# Shaping a minibinder against phage minor tail protein G

The target is phage minor tail protein G: MTFLKTACLKVGERSYTLSEFTALDRIHDLEHAVRHQTEPMEGEATTEEKQQYLVKLERMTLDNMAHSLALSLHHTCKESVVSLETLVKTEWPHRALTVAYDMLTELNKGEEVPDEDTGDVKLGKRWRRLGRLRTIWPWS

The starting minibinder is: MDELDEFIDEAVEIAQSLQKEYNKRKEDSFGGDYTEFMRLRKILFIMFFLFSFFISFYSRLSSS

Nothing here rests on binding measurements; every structure and every effect is predicted.

## Contacts along both binder helices

With binder Lys26 changed to Leu and Phe49 to Asn, is predicted binding tighter, looser or the same?

Tighter. On helix 1, Lys26 lies against target Ala33 and Val34 and hydrogen-bonds to Gln37. Leucine gives up the bond but rests against the same residues, plausibly suiting this largely nonpolar patch. On helix 2, Asn49 only grazes target His94, which the phenylalanine covered. Neither substitution can be credited alone. Both are kept, making this design the reference, the best so far.

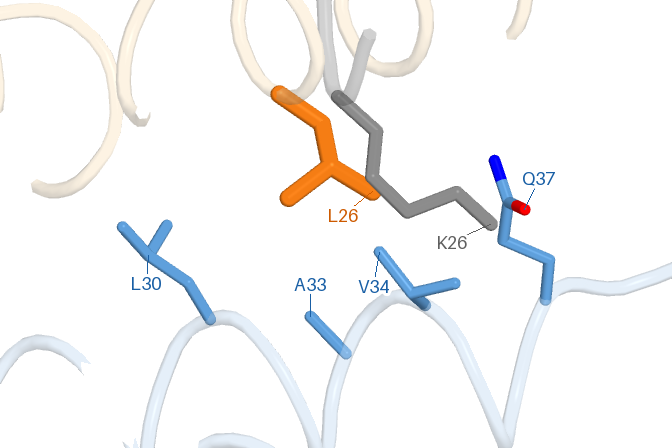
Binder Lys26 to Leu near target Ala33, Val34 and Gln37, with the old side chain gray, the new one orange and target residues blue. Only one of the repeated predictions is pictured each time, with dashes for its possible hydrogen bonds; some don't hold up in repeat predictions, and the text doesn't count them.

How would you class the predicted effect on affinity of binder Leu18 to Phe, Arg25 to Lys and Phe51 to Asn: enhancing, neutral or detrimental?

Strongly detrimental, so the reference stands. Phe51 on helix 2 contacts target Leu133, whereas the small, polar asparagine merely brushes target Leu54. On helix 1, Phe18 gains target Leu123, and position 25 has no steady partner either way. The binder shifts. Losing a hydrophobic anchor at 51 is a plausible but unisolated cause.

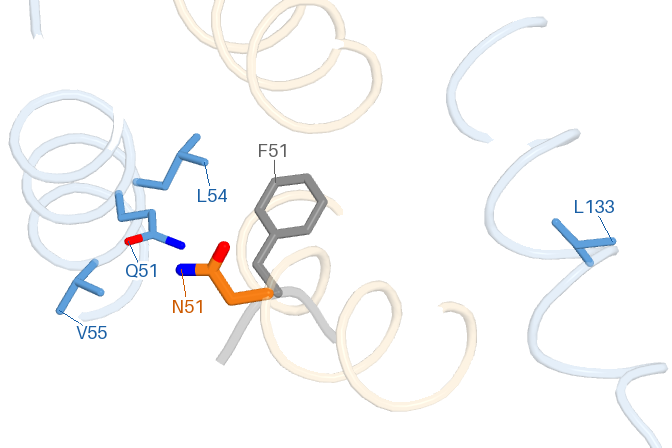
Binder Phe51 to Asn, with target Gln51, Leu54, Val55 and Leu133.

Are binder Glu13 to Ala, Arg39 to His and Lys42 to Arg predicted to impair binding?

No; modelled binding is left intact, and the reference stays. His39 eases a like-charge encounter with target Lys109, while Arg42 preserves the salt bridge to target Asp102 and also reaches Thr98. Binder position 13 has no steady contact before or after. These sensible-looking changes bring no net gain.

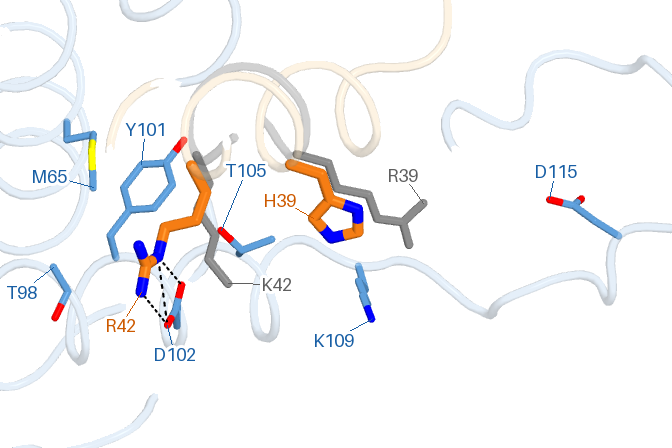
Binder Lys42 to Arg and Arg39 to His, with target Thr98, Tyr101, Asp102 and Lys109.

## Helix 1 and the target loop around Pro40

Are binder Gln19 to Leu and Arg60 to Lys tolerated without loss of predicted affinity?

Yes, with predicted affinity about unchanged. Gln19 hydrogen-bonds to target Tyr53 and the Thr38 backbone. Leucine cannot, but its nonpolar contact with target Thr38, Pro40 and Leu57 may compensate, as may a new bond from binder Gln16 to that tyrosine. Binder position 60 remains unengaged. Neither substitution is adopted at this step.

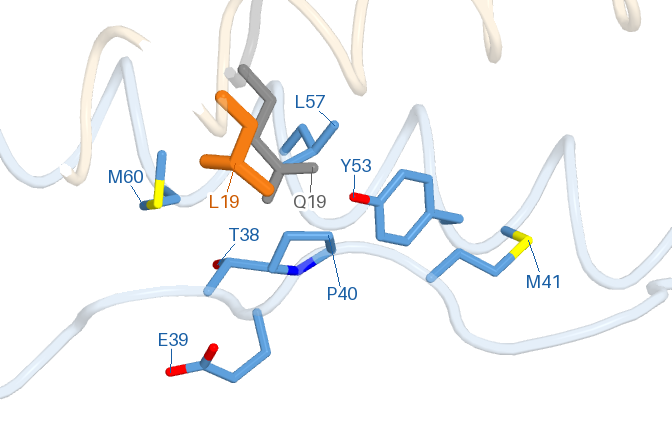
Binder Gln19 to Leu, with target Thr38, Pro40, Tyr53 and Leu57.

What is your verdict on binder Asp5 to Glu, Gln16 to Asn, Gln19 to Leu and Asn23 to Arg: tighter, looser or the same predicted binding?

Tighter, and all four enter the reference. Arg23 retains the hydrogen bond to target Gln37 and adds a salt bridge to Glu39. Asn16 bonds to target Tyr53 as well as the Met41 backbone, Leu19 again trades hydrogen bonds for packing, and position 5 still skims target Thr47. Since Leu19 brought no gain in the previous combination, the new charge pair is an attractive explanation, though not tested alone.

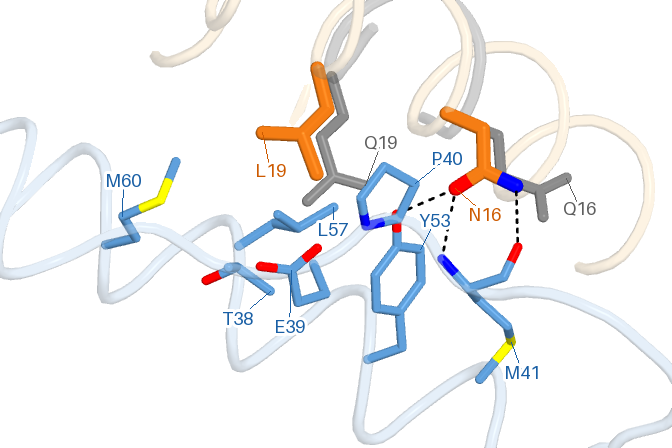
Binder Gln19 to Leu and Gln16 to Asn, with target Thr38, Pro40, Met41 and Tyr53.

Is the combination of binder Asn16 to Leu, Glu21 to Thr, Arg23 to His and Phe54 to Leu enhancing, neutral or detrimental for computed affinity?

Detrimental by a wide margin, and it is discarded. The salt bridges from Glu21 to target Arg126 and from Arg23 to target Glu39 disappear. Leu16 loses the asparagine's hydrogen bonds and lies against target Lys50 and Leu54 as the binder moves. On helix 2, position 54 lets go of target Ile136. Removing several polar anchors together probably contributes.

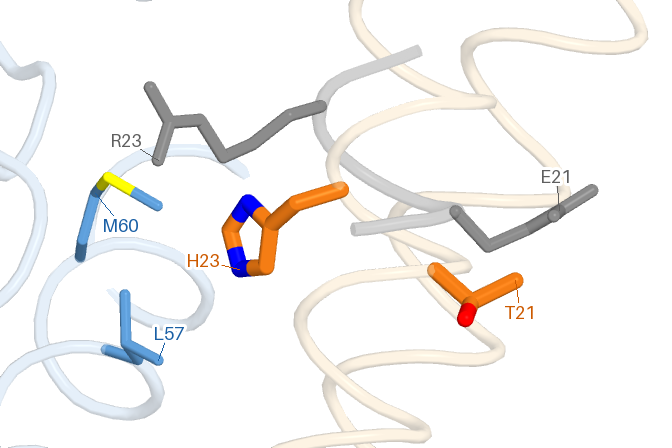
Binder Arg23 to His and Glu21 to Thr, with target Leu57 and Met60 and the old binder laid onto the new pose.

Do binder Val12 to Met, Leu18 to Val, Phe30 to Leu and Ser59 to Gln weaken modelled binding?

No; it stays about level, and the reference is retained. The longer Met12 adds target Met41, and Gln59 hydrogen-bonds to target Gln51. However, binder Leu30 no longer reaches target Val34, and binder Asn16 loses its hydrogen bonds. Val18 exchanges target Trp127 for Leu123. Gains and losses appear to cancel.

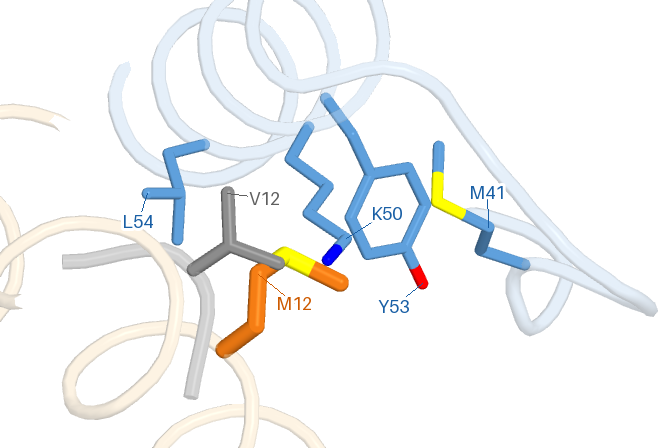
Binder Val12 to Met, with target Met41, Lys50, Tyr53 and Leu54.

Can the binder take Glu6 to Asp and Ile8 to Thr without losing predicted affinity?

Yes, with essentially no change, so the reference holds. The shorter Asp6 drops a salt bridge to target Arg132. Thr8 stays against target Lys50 and exchanges Gln51 for Thr47. Neither that bridge nor isoleucine's full bulk seems essential at this end of helix 1.

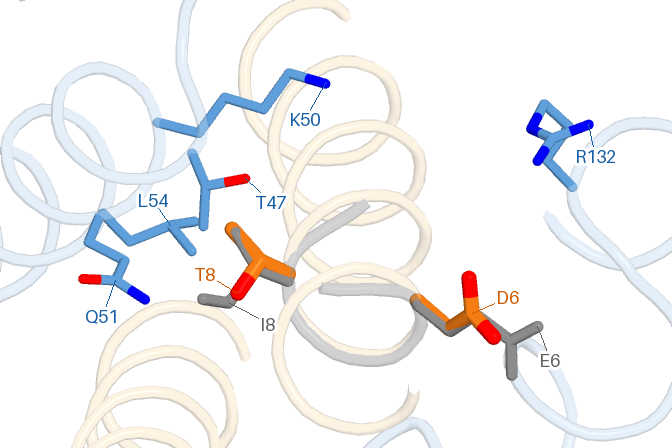
Binder Ile8 to Thr and Glu6 to Asp, with target Thr47, Lys50, Gln51 and Arg132.

## Helix 2 and the surface from target Asp29 to His94

Do binder Leu4 to Phe, Arg41 to Lys and Phe45 to Lys make expected binding tighter, looser or the same?

About the same; none is carried forward. Lys41 keeps arginine's salt bridge to target Asp29 and hydrogen bonds to Ser68 and Tyr101. Phe45 occupies a largely hydrophobic target patch including Leu62, Met65 and Leu97, which Lys45 leaves to pair with target Asp102. Phe4 gains target Thr47 and Gln51. The binder repositions, and the new contacts may offset the lost packing.

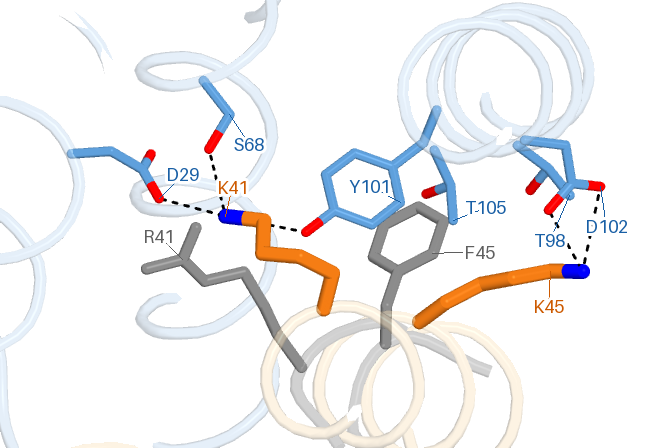
Binder Arg41 to Lys and Phe45 to Lys, with target Asp29, Ser68, Tyr101 and Asp102 and the old binder overlaid on the new pose.

For predicted affinity, are binder Phe37 to Leu and Ser52 to Ala enhancing, neutral or detrimental?

Detrimental, and both are dropped. Phe37 sits against target Leu30, which the smaller leucine hardly reaches. Ala52 lacks the hydroxyl that bonded to target Glu58. Each substitution weakens an interaction, so either or both could be responsible.

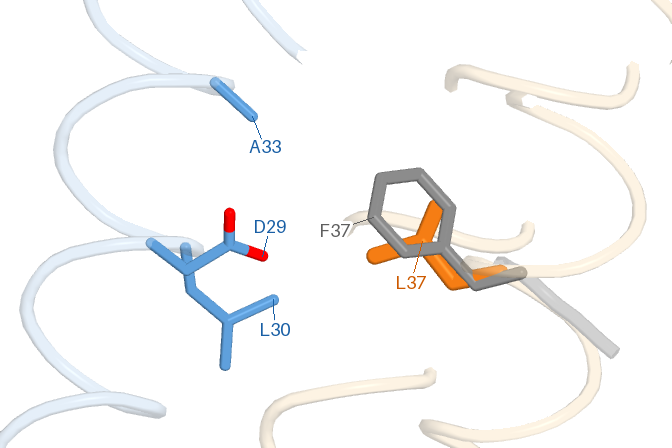
Binder Phe37 to Leu, with target Asp29, Leu30 and Ala33.

Is computed binding impaired by binder Leu18 to Ile, Lys20 to Leu and Phe37 to Tyr?

Yes, it is impaired, and the reference remains. Leu20 loses the lysine's contact with target Pro40, while Ile18 keeps target Trp127 and adds Leu123. Tyr37 meets target Leu30 as phenylalanine did, but its hydroxyl finds no target partner in this arrangement. The lost loop contact or the unpaired hydroxyl may be the cost.

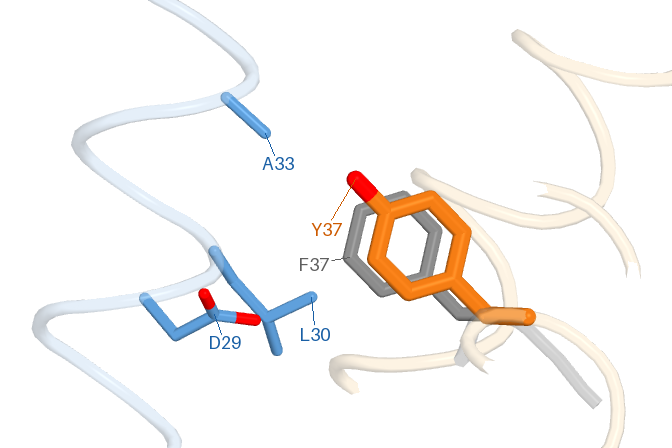
Binder Phe37 to Tyr, with target Asp29, Leu30 and Ala33.

Does predicted affinity survive binder Leu40 to Met, Phe45 to Arg and Asn49 to Ser?

Yes, roughly unchanged, leaving the reference in place. Arg45 retains part of the ring's contact, with target Thr61 and Met65, and hydrogen-bonds to target His94. Ser49 gives up the asparagine's bond to that histidine, so one bond may replace the other. Met40, like leucine, touches target Leu123.

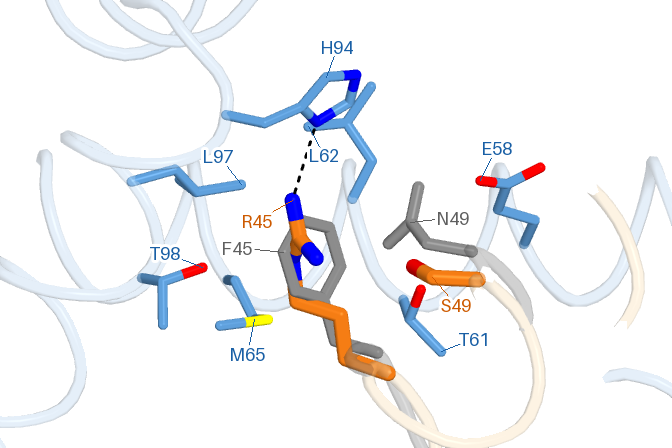
Binder Phe45 to Arg and Asn49 to Ser, with target Glu58, Thr61, Met65 and His94.

## The target's central helix and C-terminal region

Tighter, looser or the same: what is predicted for binder Val12 to Ile, Glu21 to Leu and Tyr58 to His?

Looser, so these are set aside. Ile12 has the same target neighbours as valine: Lys50, Tyr53 and Leu54. His58 only brushes target Ile136, where tyrosine had no steady contact, and binder Phe54 loses its hold on that isoleucine. Leu21 cannot maintain the salt bridge to target Arg126. Both steps that remove Glu21 fare worse, suggesting that this charge pair helps, although neither isolates it.

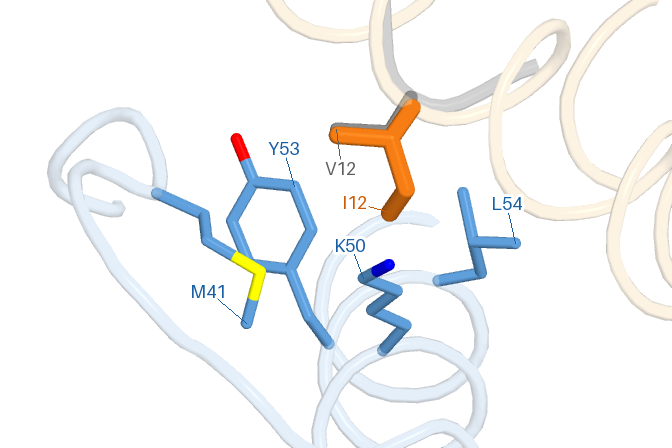
Binder Val12 to Ile, with target Met41, Lys50, Tyr53 and Leu54.

Would you classify binder Ile14 to Met, Ala15 to Val and Ile55 to Asp as enhancing, neutral or detrimental to modelled affinity?

Neutral, and the reference is unchanged. Met14 keeps target Trp127 and trades Leu130 for Leu123 and Arg126. Val15 fills space against target Leu54 and Leu57 that alanine scarcely reached. Asp55, however, puts negative charge near target Glu58. The binder shifts, and repulsion may cancel the improved packing.

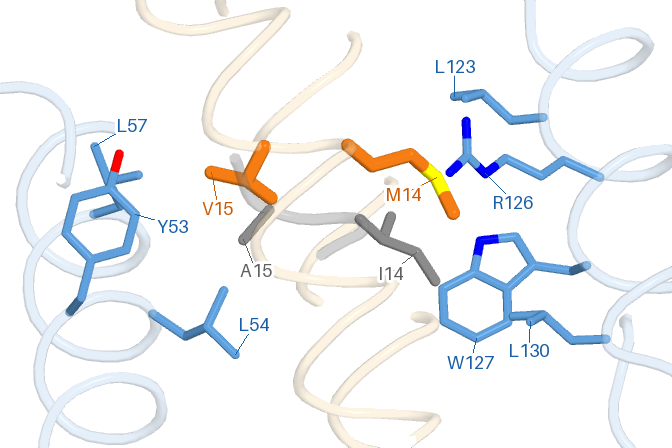
Binder Ile14 to Met and Ala15 to Val, with target Leu54, Leu57, Arg126 and Trp127.

Do binder Leu19 to Ile, Ile43 to Arg and Phe48 to Tyr impair predicted binding?

Yes, they do, and none is kept. Ile19 exchanges target Thr38 for Met60. Arg43 leaves the hydrophobic target Leu123 for Gly119, and Tyr48 keeps target Leu57 and Glu58 but loses Thr61. Contacts with target Leu130, Ile136 and Trp137 also vanish elsewhere, so thinner nonpolar packing is a reasonable explanation.

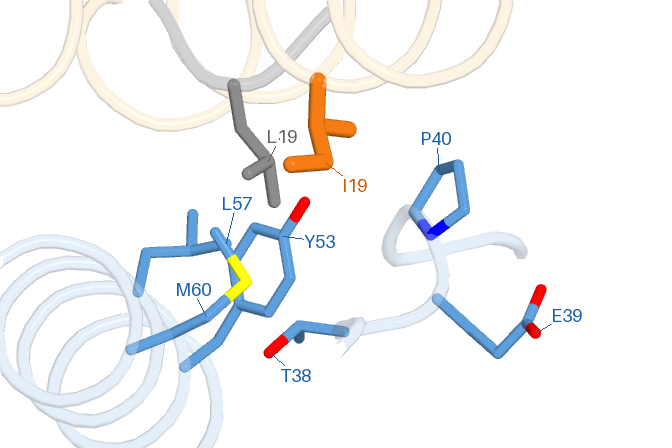
Binder Leu19 to Ile, with target Thr38, Pro40, Leu57 and Met60.

Are binder Ile14 to Glu, Phe37 to Tyr and Leu44 to Arg tolerated without loss of computed affinity?

Yes, and predicted affinity even improves, giving a new reference. Leu44 touched target Thr61; as the binder settles into a different pose, Arg44 forms a salt bridge with target Asp29, hydrogen-bonds to Tyr101 and lies along Asn64 and Met65. Tyr37 now also bonds to target Asp29 and extends its contact beyond Leu30 to Phe21 and Arg26. Glu14 gives up target Leu130, keeps Trp127 and pairs with Arg126. Tyr37 appeared earlier in a losing combination, so its value probably depends on its neighbours and the pose.

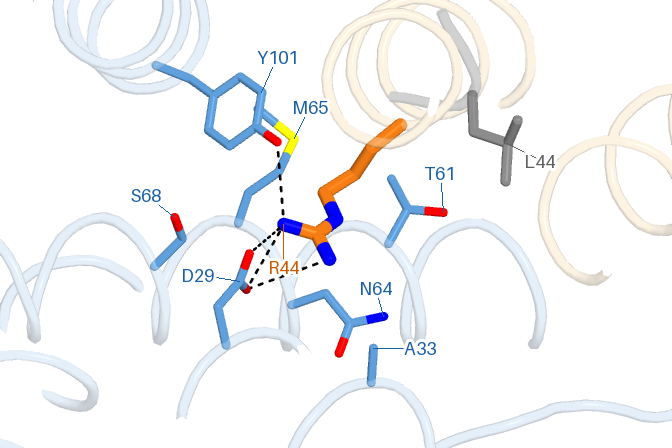
Binder Leu44 to Arg, with target Asp29, Asn64, Met65 and Tyr101 and the old binder superimposed on the new pose.

What verdict fits binder Ser29 to Gly, Phe45 to Arg, Phe53 to Ile and Ile55 to Val: tighter, looser or the same predicted binding?

Looser, so the reference stands. Phe53 nestles among target Trp127, Arg132, Leu133 and Ile136, whereas Ile53 reaches only Trp137. Gly29 loses target Leu30, and Val55 loses target Leu54. Arg45 trades target Pro138 for a salt bridge to Asp102. Positive residues at 45 were tolerated before the reference changed pose, which tentatively points to the smaller side chains at the other positions.

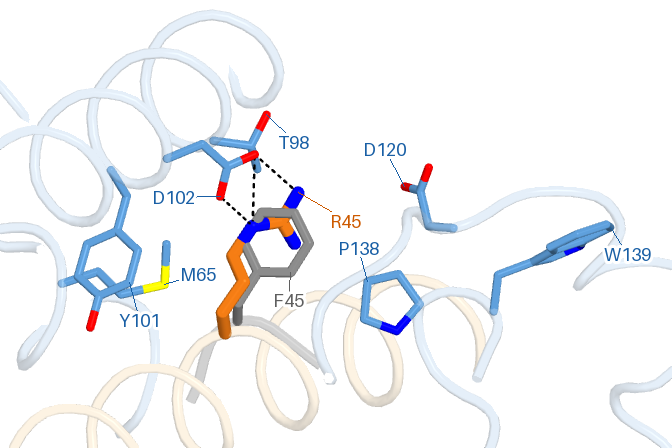
Binder Phe45 to Arg, with target Thr98, Tyr101, Asp102 and Pro138.

## The whole interface

The best design carries Asp5 to Glu, Ile14 to Glu, Gln16 to Asn, Gln19 to Leu, Asn23 to Arg, Lys26 to Leu, Phe37 to Tyr, Leu44 to Arg and Phe49 to Asn. It is predicted to bind far better than the start, with a confidently modelled interface.

Its sequence is: MDELEEFIDEAVEEANSLLKEYRKRLEDSFGGDYTEYMRLRKIRFIMFNLFSFFISFYSRLSSS

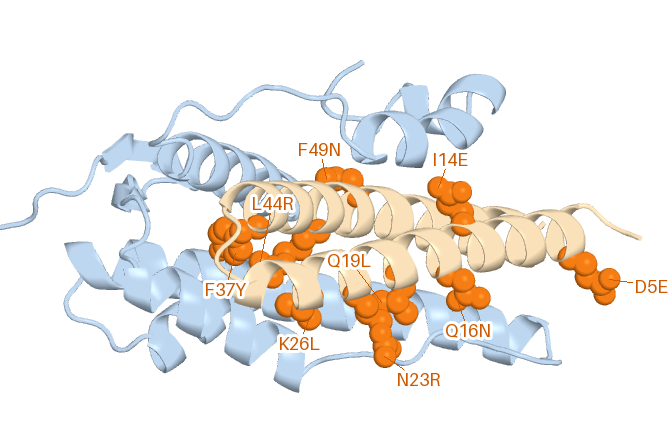
The final complex, with the target pale blue, the binder pale orange and side chains that differ from the start as orange spheres.

The predictions favor hydrophobic contact along both helices, supported by well-matched charges. On helix 1, that means Val12 against target Tyr53 and Leu54, Leu19 against target Pro40 and Leu57, and Leu26 against target Ala33 and Val34. They also favor a hydrogen-bonding amide at 16, arginine at 23 for target Glu39, and an acid within reach of target Arg126, supplied in the best design by Glu14.

On helix 2, the favored arrangement gathers Tyr37, Arg41 and Arg44 around target Asp29. Large nonpolar side chains at binder positions 48, 51, 53 and 54 cover the target's central helix and C-terminal region, while position 45 appears more permissive.

The predictions argue against shrinking the aromatics at binder positions 37, 51 and 53, putting a charge at 43 opposite target Leu123, or stripping the polar partners from target Glu39 and Arg126. Because every step combines substitutions, these preferences are best supported as combinations, and a new contact is worth weighing against whatever it displaces.